Shaping a minibinder against an SCP2 domain

A leucine sat on one helix of our target, its oily side chain within a binder's reach and a charged lysine right next door. The target was an SCP2 domain-containing protein from Actinomycetes, and the binder was a helical miniprotein of 71 residues. Every structure here was modelled, and every effect on binding was predicted from those models rather than measured.

The target sequence: MSYFADASEVYKYLGGVFRQANDTDGVGSTLRAADIVLRLDYSAPDSSITVVLKEPAIEVIEGDSELTPDVRMSMSADNGNKFWRGEYNVAVGLAKGQVKAKGPVSKILKLIPAAKPVFPIYRDLVSAKDSENA

The starting binder: MSEEEAEKLIYRLMREAIKVMKKLKKKDTEELEEEFERLFEKIADLLLKYIKDEKKIERMLKDFMEAAQAQ

That leucine was Leu109. Together with the target's Ala91, Val92, Leu94, Ala95 and Val105, it made a nonpolar surface, accompanied by the polar Asn89, Lys96 and Ser106. The binder laid its second and third helices across this site. Each round began from the best design so far, which I'll call the parent.

1. Think of lysine in place of Asp28 as a predicted downgrade to binding. The aspartate, in a binder loop, had formed a salt bridge with the target's Lys96, whereas the lysine found no lasting partner. Binder Glu54 also lost a hydrogen bond to the backbone of target Ser106. Reversing the charge probably traded attraction for repulsion, and the parent stayed.

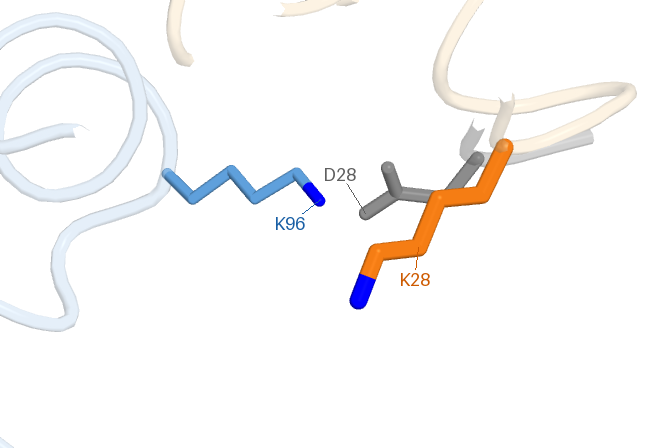
Lysine in place of Asp28 near target Lys96, with the old side chain gray, the new one orange and the target's residues blue. In every panel, a dashed line is a polar contact in that particular model; the text follows the consensus of the predictions, so the two can differ.

2. With arginine in place of Ala68, predicted binding worsened. The alanine, on the third helix, had only grazed the target's Ala95. Arginine rested against that residue, but binder Gln69 stopped doing so, suggesting that the long side chain displaced its neighbour. The alanine was kept.

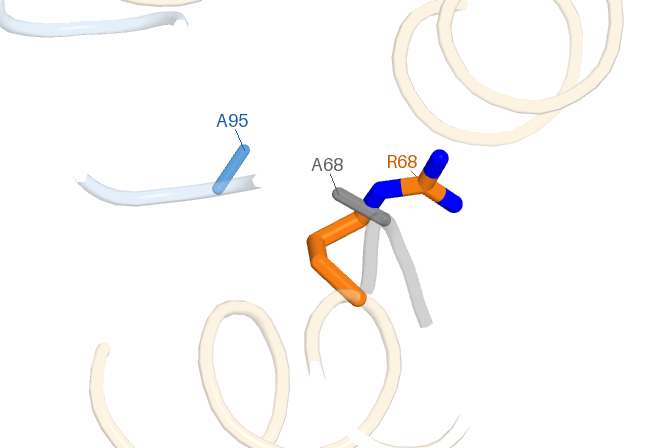
Arginine in place of Ala68, beside target Ala95.

3. Here was the takeaway for tyrosine in place of Phe36: modelled binding improved greatly. On the second helix, either ring covered the target's Ala91, Val92 and Ala95, and binder Leu24 now reached Val92 too. Tyrosine adds a hydroxyl to the same aromatic ring, but no new hydrogen bond to the target appeared, so the contacts hardly explained so large a gain. This became the parent.

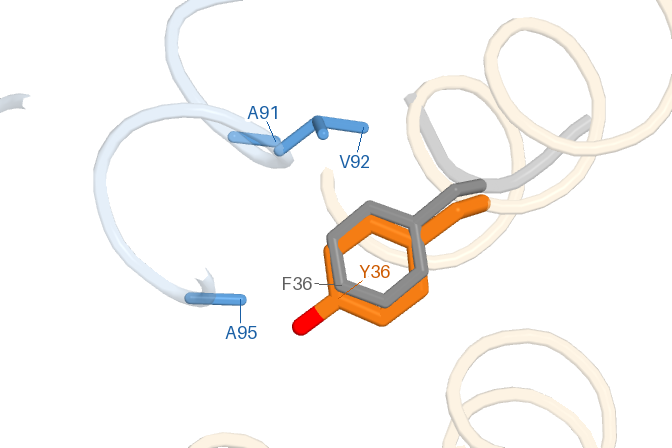
Tyrosine in place of Phe36, with target Ala91, Val92 and Ala95.

4. Computed against the parent, isoleucine in place of Leu24 with asparagine in place of Glu58 came out positive for binding. On the first helix, position 24 gave up the target's Val92 and merely brushed Lys96. On the third, glutamate had leaned on target Val105, while asparagine met Pro104 and hydrogen-bonded to the backbone of Val105 and Ser106. A short amide plausibly suited that stretch of backbone, though neither mutation was tested alone. Both were carried forward.

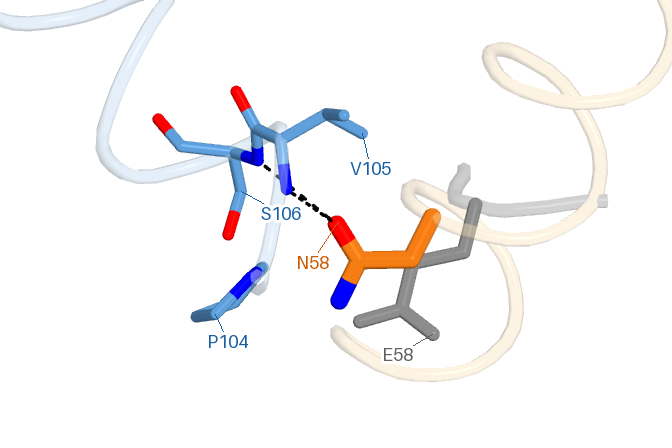
Asparagine in place of Glu58, with target Pro104, Val105 and Ser106.

5. Think of alanine in place of Leu48 as a large downgrade to predicted binding. From the second helix, the leucine had lain against the target's Leu109 and Lys110. Alanine held on to neither, presumably because a methyl group could not span the gap. Binder Lys25 also lost a hydrogen bond to the backbone of target Ala95. The leucine stayed.

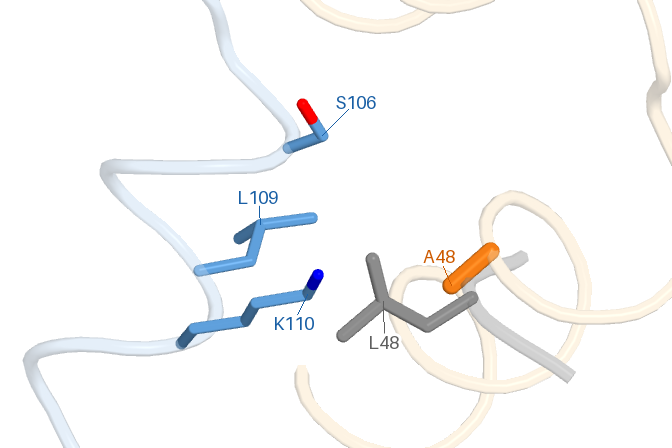
Alanine in place of Leu48, with target Ser106, Leu109 and Lys110.

6. With glutamine in place of Met21 and threonine in place of Glu54, computed binding worsened sharply. Glutamine kept the first helix's contact with target Ala95, but set a polar amide against a methyl group. The shorter threonine, on the third helix, lost glutamate's hydrogen bond to target Ser106. Either mutation could have hurt, and neither was kept.

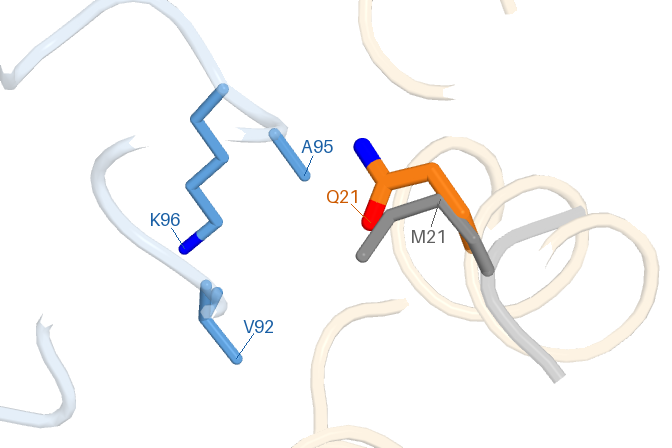
Glutamine in place of Met21, with target Val92, Ala95 and Lys96.

7. The takeaway for phenylalanine in place of Lys25 was that predicted binding deteriorated badly. This first-helix lysine had donated a hydrogen bond to the backbone of target Ala95. The ring, which has no such donor, settled against target Lys96. Binder Asn58 also lost its hold on Pro104 and the Ser106 backbone, so the cost may have been spread across the interface. The parent stood.

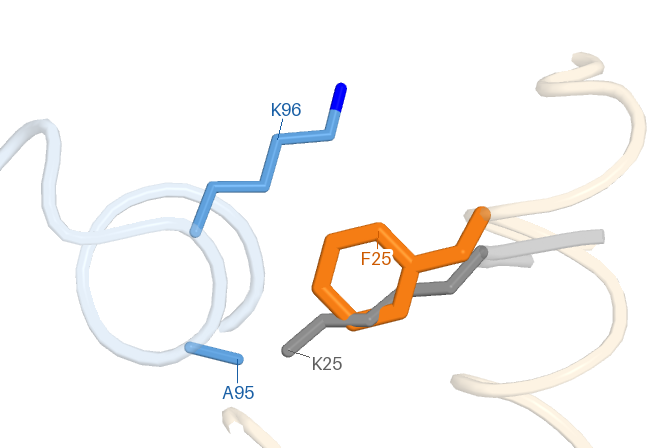
Phenylalanine in place of Lys25, with target Ala95 and Lys96.

8. Against the parent, glutamine in place of Asp28 with methionine in place of Asn58 was computed as strongly negative for binding. The loop's salt bridge to target Lys96 became a hydrogen bond. Methionine touched target Val105 but could not reproduce asparagine's bonds to the backbone. Binder Glu54 picked up such bonds, apparently without making up the difference. Both mutations were dropped, their separate costs unknown.

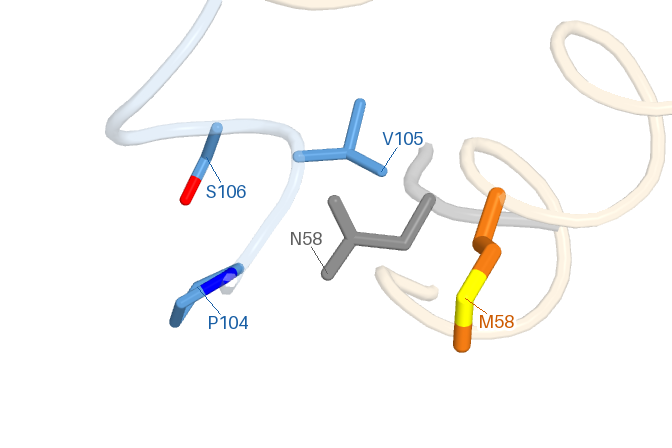
Methionine in place of Asn58, with target Pro104, Val105 and Ser106.

9. Think of glutamate in place of Ala68 as a steep downgrade to modelled binding. Like alanine, it scarcely reached the target's Ala95, so it brought a charge with no partner on the target. Binder Lys25 and Asn58 both lost hydrogen bonding to the target's backbone, which may have contributed. The parent was unchanged.

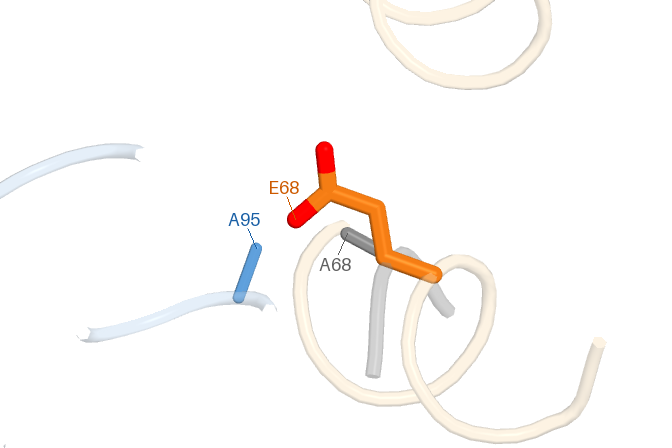
Glutamate in place of Ala68, beside target Ala95.

10. With tyrosine in place of Ala44 and isoleucine in place of Ala68, predicted binding worsened greatly. On the second helix, tyrosine met target Leu109 just as alanine had, while isoleucine made firmer contact with target Ala95. But binder Lys25, Leu48 and Asn58 all lost contacts. Added bulk at either position may have unsettled the fit, and both alanines stayed.

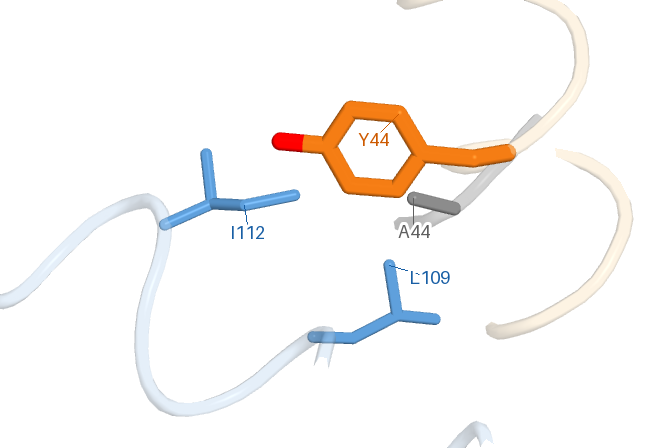
Tyrosine in place of Ala44, with target Leu109 and Ile112.

11. Here was the takeaway for serine in place of Lys62: computed binding deteriorated. This third-helix lysine had only skimmed the target's Gly103, and serine only skimmed Val105. Binder Tyr36 slipped off target Ala95, but the local contacts offered no clear explanation. The lysine was retained.

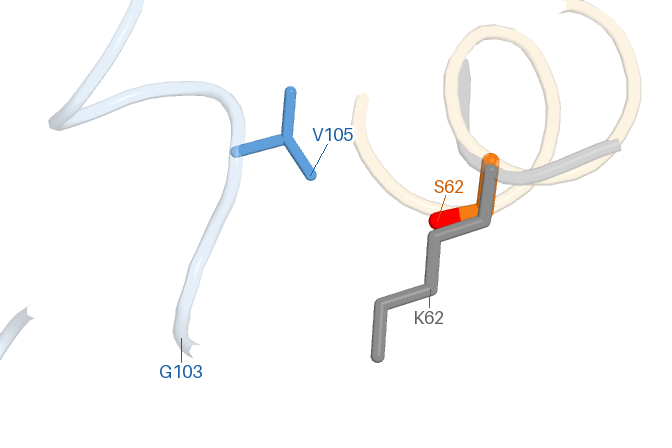
Serine in place of Lys62, with target Gly103 and Val105.

12. Computed against the parent, asparagine in place of Ala68 was strongly negative for binding. It pressed on target Ala95, which alanine had only grazed, while binder Lys25 lost its hydrogen bond there. Arginine, glutamate and asparagine had now each lost on their own, which suggested that small size mattered here, whatever the charge. Alanine remained.

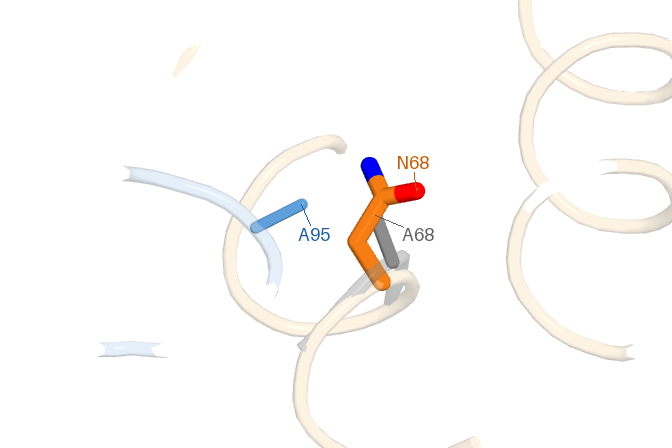
Asparagine in place of Ala68, beside target Ala95.

13. Think of phenylalanine in place of Glu41, with isoleucine in place of Met65, as a predicted upgrade to binding. On the second helix, position 41 exchanged a salt bridge with target Lys116 for nonpolar contact with Ile112. On the third, isoleucine kept methionine's contact with target Leu94, which binder Phe40 now touched as well. Wider nonpolar coverage may have helped, though the credit belonged to the pair. The Lys25 hydrogen bond vanished here too, so its loss alone seemed unlikely to explain earlier setbacks. Both mutations entered the parent.

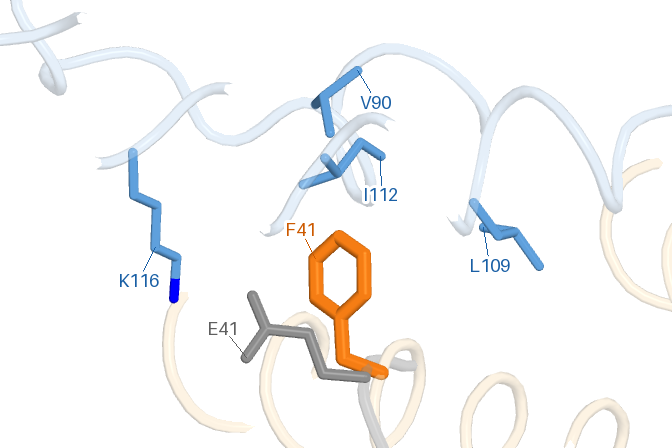
Phenylalanine in place of Glu41, with target Val90, Leu109, Ile112 and Lys116.

14. With leucine in place of Ala44, modelled binding improved. Alanine had touched the target's Leu109, and leucine reached Ser106 as well, although binder Leu61 let go of Leu109. A medium-sized aliphatic side chain probably filled space that the methyl group had left empty. This became the parent.

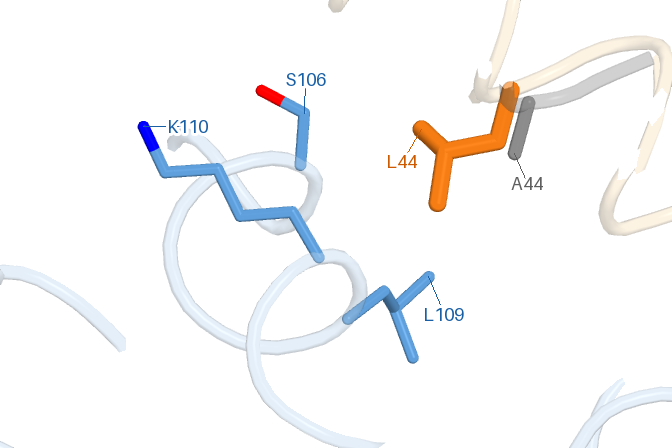
Leucine in place of Ala44, with target Ser106, Leu109 and Lys110.

15. The takeaway for aspartate in place of Phe40 with tyrosine in place of Leu44 was that predicted binding deteriorated severely. The second helix's Phe40 had spanned target Ala91, Leu94 and Leu109, whereas aspartate kept only Ala91 and put a charge on nonpolar ground. Tyrosine held target Leu109 but traded Ser106 for Val105. Losing the phenylalanine looked costly, yet tyrosine at 44 had appeared in an earlier losing pair, so the blame could not be divided. Neither was kept.

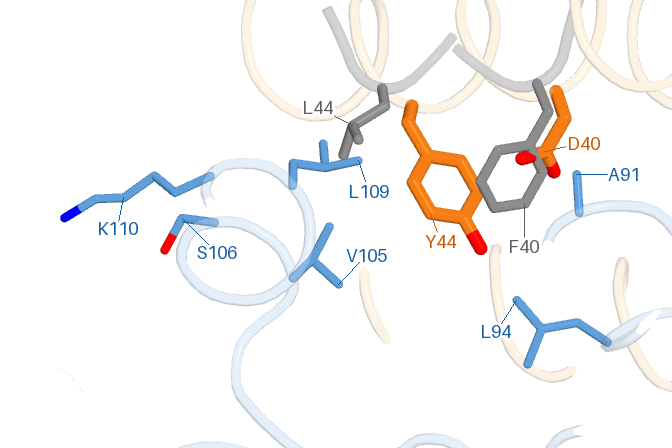
Tyrosine in place of Leu44 and aspartate in place of Phe40, with target Ala91, Leu94, Val105, Ser106, Leu109 and Lys110.

16. Against the parent, glutamate in place of Asp28 with glutamine in place of Glu33 was computed as strongly negative for binding. Both of the parent's acids had formed salt bridges with target Lys96. The longer loop residue preserved its bridge, while the neutral glutamine on the second helix lost the other, though it kept target Asn89 and Val92. The missing charge may have mattered, as may packing lost by binder Phe40, Leu44 and Leu48. The parent stayed.

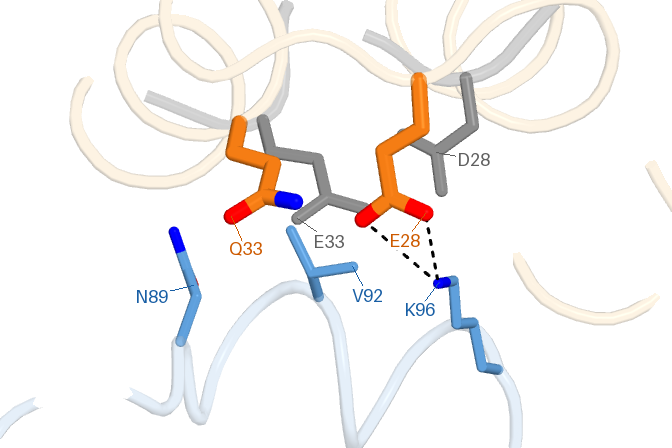
Glutamine in place of Glu33 and glutamate in place of Asp28, with target Asn89, Val92 and Lys96.

17. Think of tyrosine in place of Asn58 as a major downgrade to predicted binding. Asparagine had nestled against the target's Pro104 and hydrogen-bonded to Val105 and Ser106. Tyrosine made no stable contact, and binder Phe40, Leu44 and Leu48 each lost some packing. The ring was probably too large for a spot that suited a compact amide, and asparagine was kept.

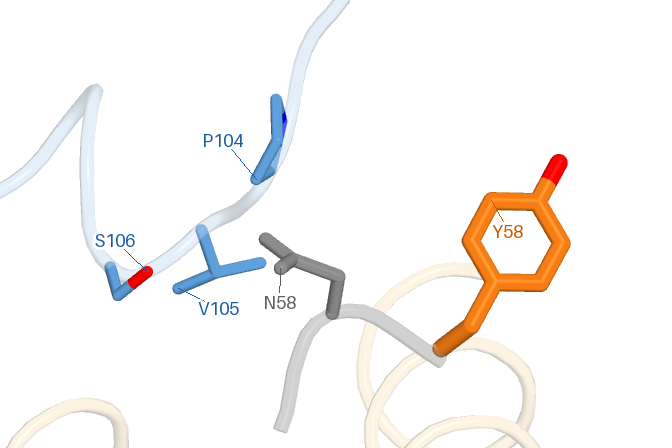
Tyrosine in place of Asn58, with target Pro104, Val105 and Ser106.

The best design overall came from round 14. It carried Ile24, Tyr36, Phe41, Leu44, Asn58 and Ile65, its interface was modelled with confidence, and its predicted binding was far better than that of the start.

Its sequence: MSEEEAEKLIYRLMREAIKVMKKIKKKDTEELEEEYERLFFKILDLLLKYIKDEKKINRMLKDFIEAAQAQ

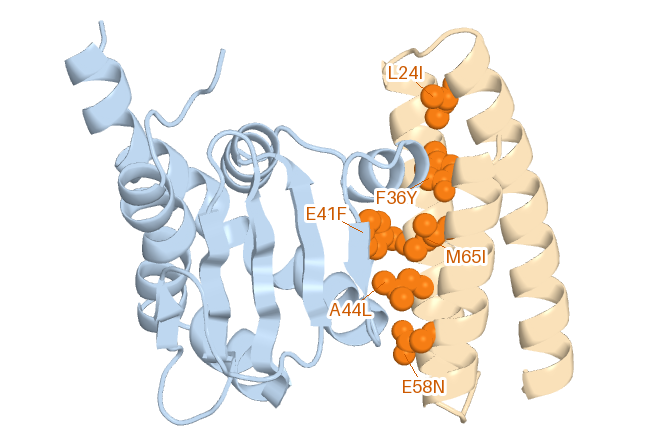
The whole final complex, with the target pale blue, the binder pale orange and the side chains that differ from the start as orange spheres.

So what did this target want? The predictions favored a nonpolar face on the binder's second helix: tyrosine at 36 over target Ala91, Val92 and Ala95, phenylalanine at 40 and leucine at 44 against Leu109, and leucine at 48 reaching Lys110. Phenylalanine at 41 and isoleucine at 65, favored as a pair, covered target Ile112 and Leu94. Around that core, the preferred design had acids at 28 and 33 for target Lys96, glutamate at 54 for Lys107, and a compact asparagine at 58 for the backbone of Val105 and Ser106.

The predictions argued against a positive charge at binder position 28, a ring at 25 or 58, shortening Leu48 or Lys62, and enlarging Ala68. On the evidence of paired mutations only, they also disfavored an acid at 40 and tyrosine at 44.